The binder covered a largely helical face of BtrV, a putative anti-sigma factor antagonist from Bordetella bronchiseptica. On this face, a hydrophobic patch was bordered by basic side chains on one helix and glutamates on another.

Target sequence: MKLTMDKIDGMLIACLQGVVNSANAEQLEAELAAQVDKGERRVVLDLGRLDYISSAGLRVVLLVAKQLRQVQGELVLCELKPHVREVFEISGFLSIFPVANSREAAAAAFKTALPR

Starting minibinder, 93 residues: SKKEKEEKLKKLAKALLKLFFKVYQGEELTEEEKEELEEALEEADEDFIDVYLEFVAEAAKLRKEKGPVKESKEARKFKKKFVELMKEYLNSN

Structure prediction before any mutation:
Amino acid sequence: MKLTMDKIDGMLIACLQGVVNSANAEQLEAELAAQVDKGERRVVLDLGRLDYISSAGLRVVLLVAKQLRQVQGELVLCELKPHVREVFEISGFLSIFPVANSREAAAAAFKTALPR
Amino acid sequence: SKKEKEEKLKKLAKALLKLFFKVYQGEELTEEEKEELEEALEEADEDFIDVYLEFVAEAAKLRKEKGPVKESKEARKFKKKFVELMKEYLNSN
């Protein structure tokens, strides 16, 4: 698993590559949680290079989204490809998280009020 | 109390199961149903979320192999499995 981060126009773009499973889910959670602790509030999770995600990985996505909500932030998903879309759809995540077609479109997908 | 926790868990599991099967069958949720799903997932504790997501992972594999199921033998098996996992969670409280 590889996680890269860029900050663009007040958004943190987290690009997740490879396989997320029980062996690396805790590291993924710690890295994302640290960014929220540092004050990031508008987070985009780019899934375009994600090959596989287990239930442990899905749990991390939900926990980070809950953490963001506690501080009036928001998580947006983007670049969902067919090989992982099934489990994201069935989890209900595509029904409750904003989804954008690309990281470039992600700014329009956030629903929260403007930062103060 | 254990009895109050069990009743809250049953309500939560029932709501999630209802909404889960709508999504599993390819149905779109209304805005109210999306809010209900989001609220249910927010109220759930981490252990319950683990049970739910393991169930989701199994369901995704089945749907990929066999396509969406409705009132079929497979759908009844999913419902039984979810109930069993929920009972196991309650007993390991």

The structures and every shift in binding described here came from computation, and none was checked by experiment.

At the start, binder helix 3 ran across target L58, L62, V87 and I90, with salt bridges to R59 at one end and E86 and E89 at the other. Helix 2 reached target K66, R69 and I96, while helix 1 leaned on target I90.

## Trial 1: E46D, A57W, A60K

Together, E46D, A57W and A60K on helix 3 ranked worse than the starting design, which remained the template. D46 kept the salt bridge to target R59, W57 spread over target Y52, S54 and S55, and K60 exchanged target E86 for I90. Meanwhile, binder V23 and Y24 lost their grip on I90. The added bulk may have disturbed the fit, but no single mutation could be blamed.

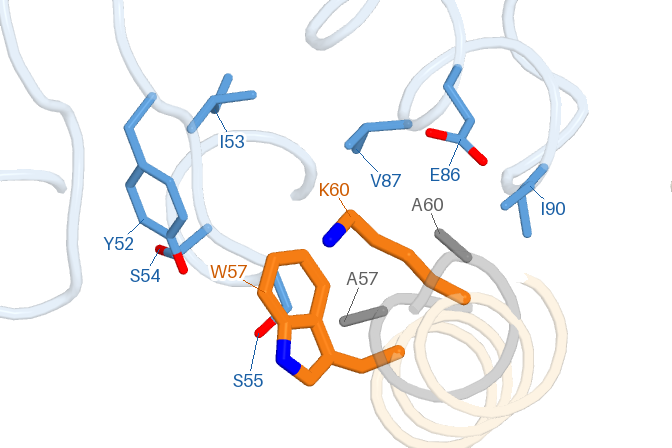
A57W and A60K near target Y52, S55, V87 and I90, with old side chains gray, new ones orange and target residues blue. Each close-up shows one of several predicted models, with close polar atoms joined by dashes; the text counts only contacts that most of the models share.

## Trial 2: V23L

V23L strengthened predicted binding and entered the template. On helix 1, valine had touched target E89 and I90; leucine lay against I90 and G92, and binder L53 gained target F93. Glycine leaves its backbone exposed, and the longer side chain probably covered that spot better.

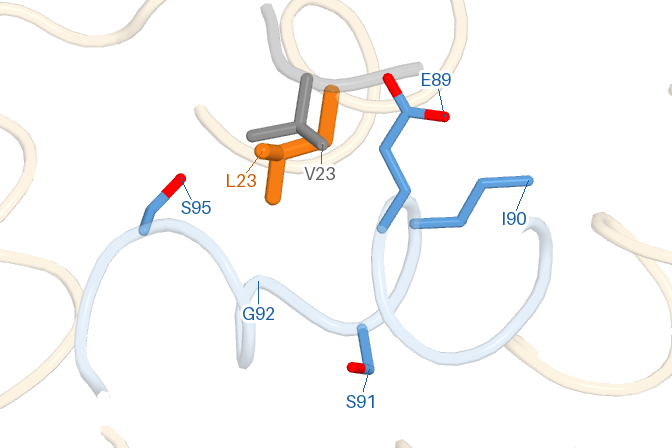
V23L beside target E89, I90 and G92.

## Trial 3: A60R

With A60R, predicted binding was weaker, so alanine stayed. It had rested against target E86 and V87, whereas arginine formed a salt bridge with E86, hydrogen-bonded to H83 and contacted V87 and I90. However, binder F20 and L23 came away from the target. The new polar bonds, which compete with water, perhaps failed to repay the cost of accommodating a long, charged side chain.

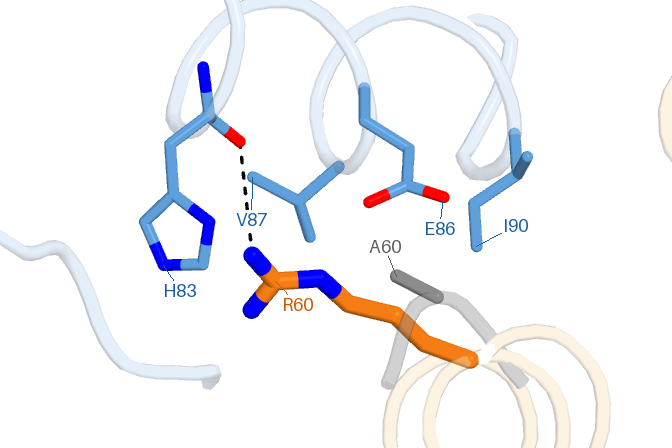
A60R among target H83, E86, V87 and I90.

## Trial 4: L9Q, F82R

The pair L9Q and F82R ranked slightly better and was carried forward. Neither position, on helices 1 and 4 respectively, held a lasting target contact before or after. Elsewhere, binder L41 replaced L53 against target F93, among other small exchanges. The contacts did not clearly explain the gain.

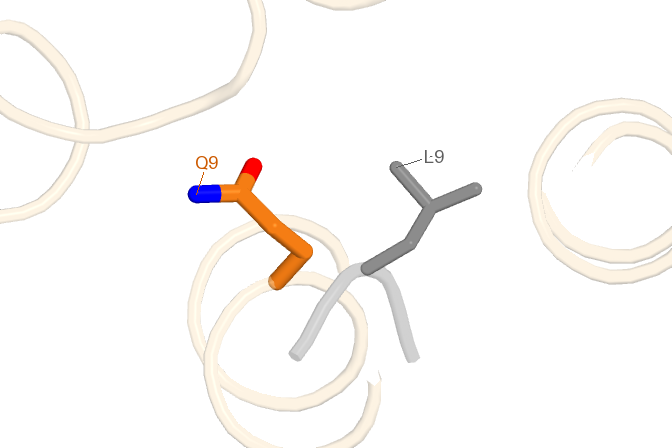
L9Q, with no target residue near enough to show.

## Trial 5: K34T, L37Q, A59V

Combining K34T, L37Q and A59V made predicted binding far weaker, and the template stood. On helix 2, K34 had touched target S95, and L37 had covered target G92 and I96. Their replacements held neither site, the binder shifted, and its E38 lost the salt bridge to target R69, although V59 gained packing against target I90. A polar glutamine on a hydrophobic patch was a plausible cause, but it was not tested alone.

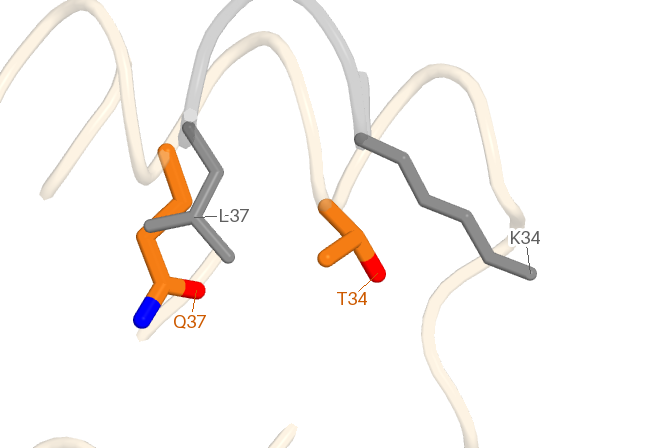
L37Q and K34T, with the old binder superimposed on the new pose and no target residue within range.

## Trial 6: F20T, L62N

Binder mutations F20T and L62N left the ranking about level and were not kept. The F20 ring had rested on target I90, and threonine hydrogen-bonded to that residue's backbone instead. Binder position 62 stayed off the interface. Binder L23 lost its contacts, but L41 and L53 gained packing, possibly in compensation.

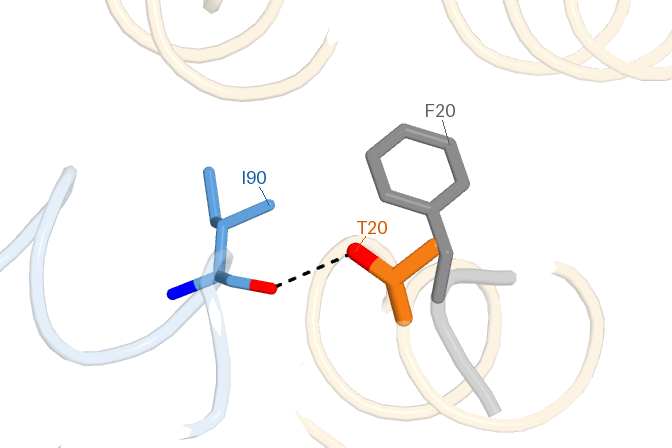
F20T next to target I90.

## Trial 7: L53F

L53F alone made little difference to predicted binding and was not adopted here. In the middle of helix 3, leucine had contacted target L58 and R59, and the ring added S55, L62 and F93. Losses at binder L41 and R63 may have offset this broader coverage.

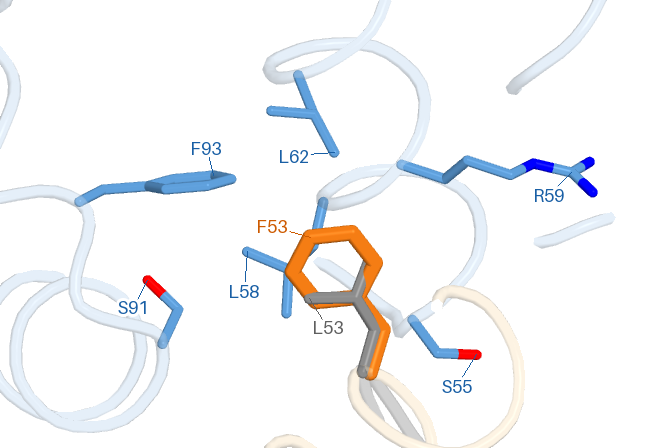
L53F against target S55, L58, R59, L62 and F93.

## Trial 8: E42D

E42D ranked about the same as the template, which was retained. This helix 2 position traded a backbone hydrogen bond with target K66 for a salt bridge with R69, while a little packing was lost elsewhere. Either acid seemed to suit this basic edge.

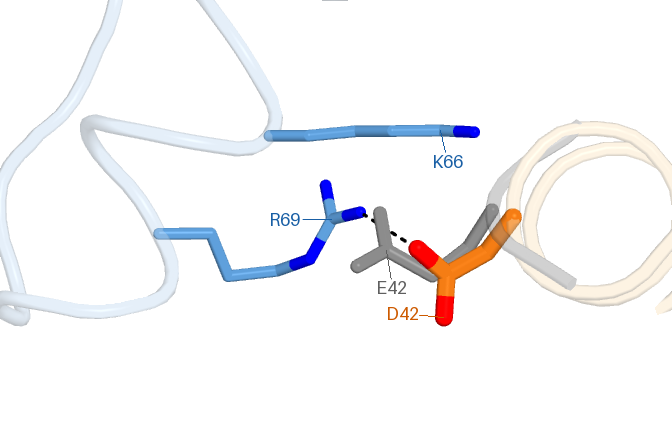
E42D near target K66 and R69.

## Trial 9: Y24M, L53F, A57I

Predicted binding grew stronger with Y24M, L53F and A57I, and all three joined the template. M24 only grazed target I90, where tyrosine had packed, and F53 again reached from target S55 to F93. Alanine 57 had touched only target S55, while isoleucine also met S54 and L58. Since L53F alone had been neutral, the extra packing by I57 was an attractive explanation, though M24 or cooperation with the ring could have contributed.

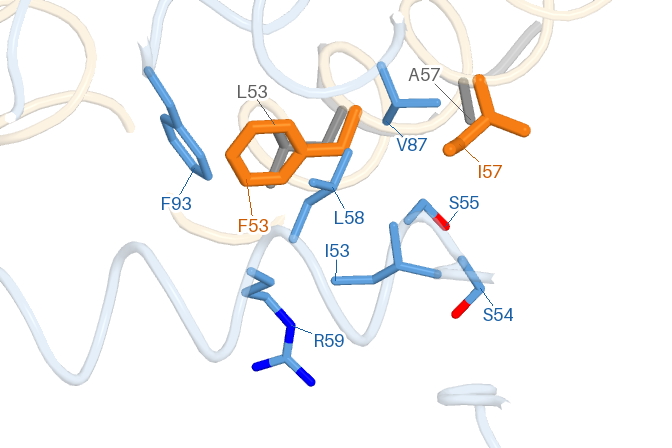
L53F and A57I beside target S54, S55, L58, R59 and F93.

## Trial 10: E42D

On the new template, E42D again left predicted binding essentially unchanged and was set aside. Aspartate preserved the backbone hydrogen bond with target K66 but gave up packing there, gaining a salt bridge to R69. The exchange appeared to be an even one.

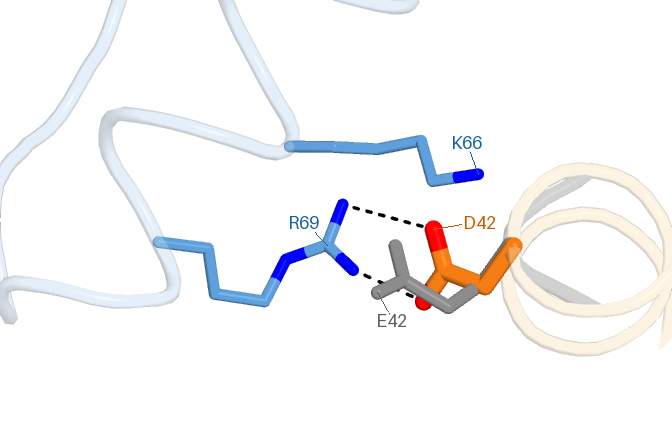
E42D alongside target K66 and R69.

## Trial 11: S1M, E42D, E54D

The combination of S1M, E42D and E54D ranked slightly worse and was dropped. Binder residue 1 made no stable target contact in either form, and D42 behaved as before. D54 hydrogen-bonded to target S55, which glutamate had only brushed. These contacts did not account for the dip; aspartate's poorer helix propensity might have.

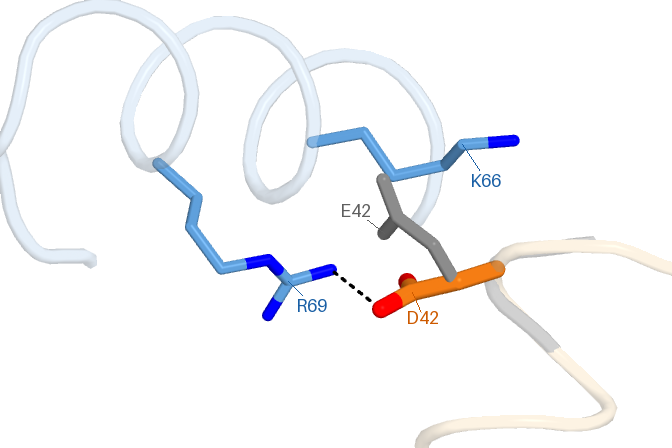
E42D with target K66 and R69.

## Trial 12: K34F, A60M

K34F with A60M produced no appreciable change in rank, so the template stayed. F34 lost the lysine's contact with target S95, while M60 extended beyond target V87 to H83, E86 and I90. The binder shifted, and its F20 and L23 disengaged. Every larger residue tried at position 60 thus coincided with lost helix 1 contacts, although here the new packing may have made up for them.

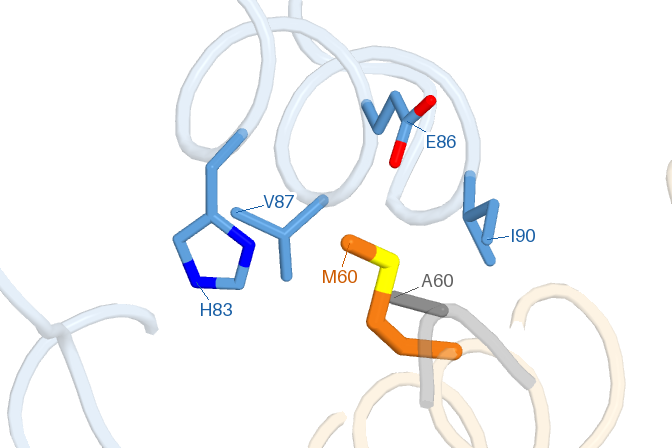
A60M amid target H83, E86, V87 and I90.

## Trial 13: A13T, F53P

A13T and F53P gave far weaker predicted binding and were discarded. Binder position 13 remained outside the interface. Proline kept contact with target S55, L58 and R59 but lost L62 and F93, and the salt bridge from binder E38 to target R69 broke. Proline lacks the amide hydrogen that a helix needs, so distortion of helix 3 seemed a likelier cause than reduced size, though A13T could not be excluded.

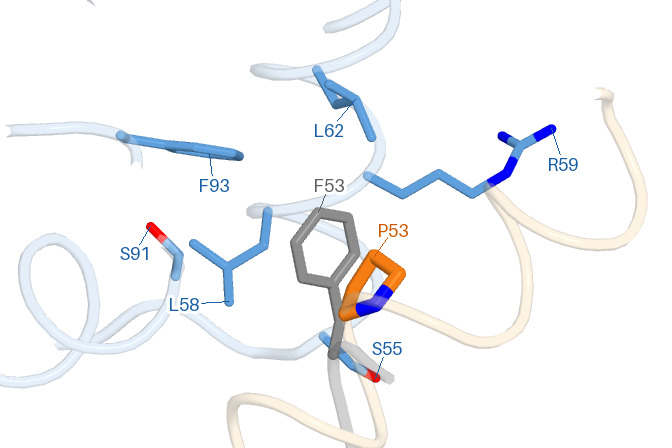
F53P facing target S55, L58, R59, L62 and F93.

## Trial 14: L23H, E38D

The design carrying L23H and E38D ranked far worse and was not kept. Histidine lost the leucine's hold on target I90 and G92, and the shorter acid no longer bridged to target R69. The binder moved, releasing contacts made by its F20, K34 and L37 too. Greater polarity at position 23, shorter reach at 38, or both could have been responsible.

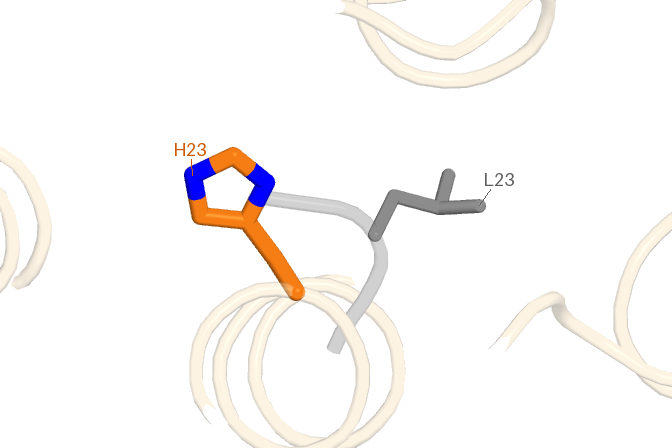
L23H, with the old binder overlaid on the new pose and no target residue close enough to draw.

## Trial 15: F53W, E54Q

Predicted binding held roughly steady with F53W and E54Q, leaving the template in place. Tryptophan kept all the phenylalanine's partners and added target S91, while Q54, like glutamate, scarcely reached target S55. The larger ring apparently fitted, but the salt bridges from binder E38 and E46 were lost.

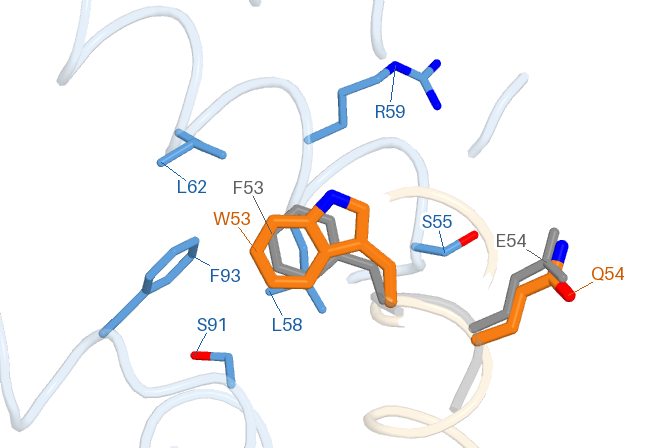
F53W and E54Q near target S55, L58, S91 and F93.

## Trial 16: R63K

R63K ranked about level with the template and was not adopted. Late in helix 3, arginine had lain against target E86 and I90 and paired with E89. Lysine paired with E86 instead, suggesting that either positive side chain could serve this acidic edge.

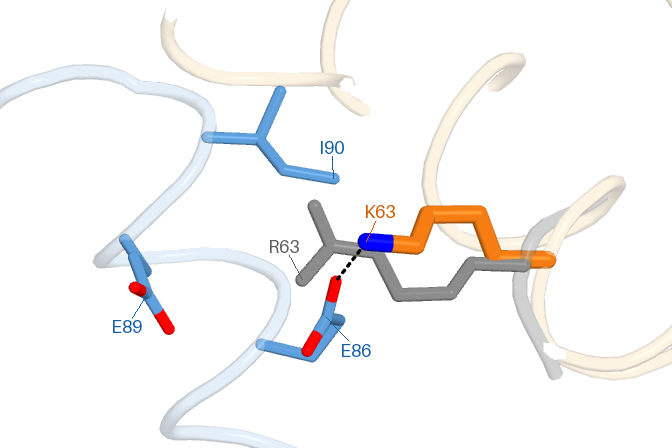
R63K beside target E86, E89 and I90.

## Trial 17: F53L

Restoring leucine with F53L hardly altered predicted binding, and the template kept phenylalanine. Leucine held target S55, L58 and R59 but lost L62 and F93. Proline had touched those same three residues, which supported a backbone explanation for trial 13. The result also pointed to A57I or Y24M as the source of the gain in trial 9.

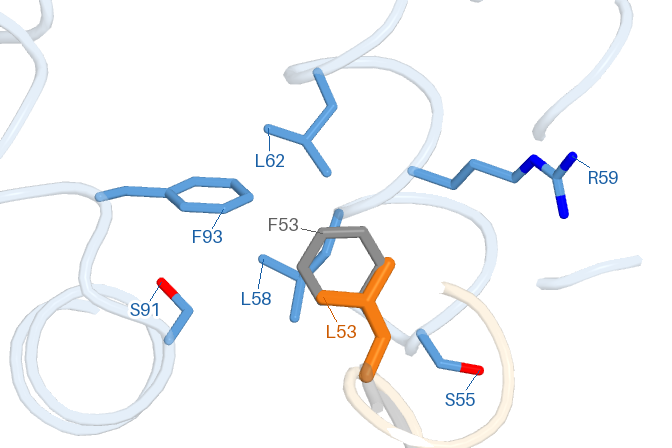
F53L against target S55, L58, R59, L62 and F93.

## The final design

The best design was the template from trial 9, carrying L9Q, V23L, Y24M, L53F, A57I and F82R. It ranked far better than the start, and its interface was predicted with confidence.

Final sequence: SKKEKEEKQKKLAKALLKLFFKLMQGEELTEEEKEELEEALEEADEDFIDVYFEFVIEAAKLRKEKGPVKESKEARKFKKKRVELMKEYLNSN

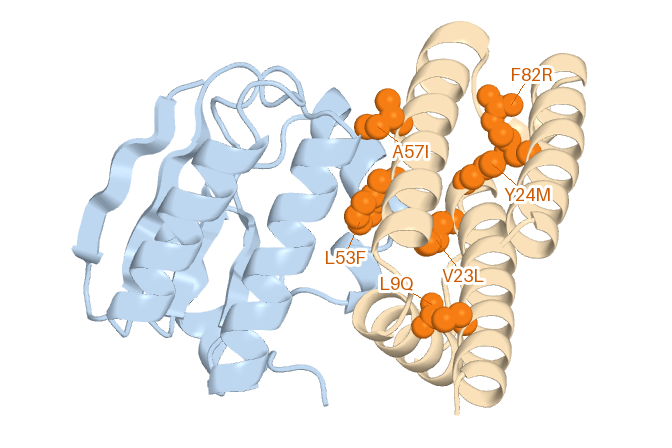
The final complex, with the target pale blue, the binder pale orange and side chains changed from the start as orange spheres.

The predictions favored an intact helix 3 laying hydrophobic side chains over target L58, L62, V87 and I90. Binder position 53 accepted leucine, phenylalanine or tryptophan, supported by V56 and probably helped by isoleucine at 57. Nothing tried at position 60 bettered alanine. On helices 1 and 2, the preferred design placed leucines at 23 and 37 over target I90, G92 and I96, with the clearest evidence for 23.

Around that core, the modelled interface matched charges: binder E38 with target R69, binder E46 and D50 with target R59, and arginine or lysine at binder 63 with the target's glutamates. Extra polar bonds alone brought no predicted benefit. The predictions argued against arginine at 60 and, less certainly because they came with other mutations, against proline at 53, polar residues at 23 or 37, a shorter acid at 38, and tryptophan at 57 paired with lysine at 60.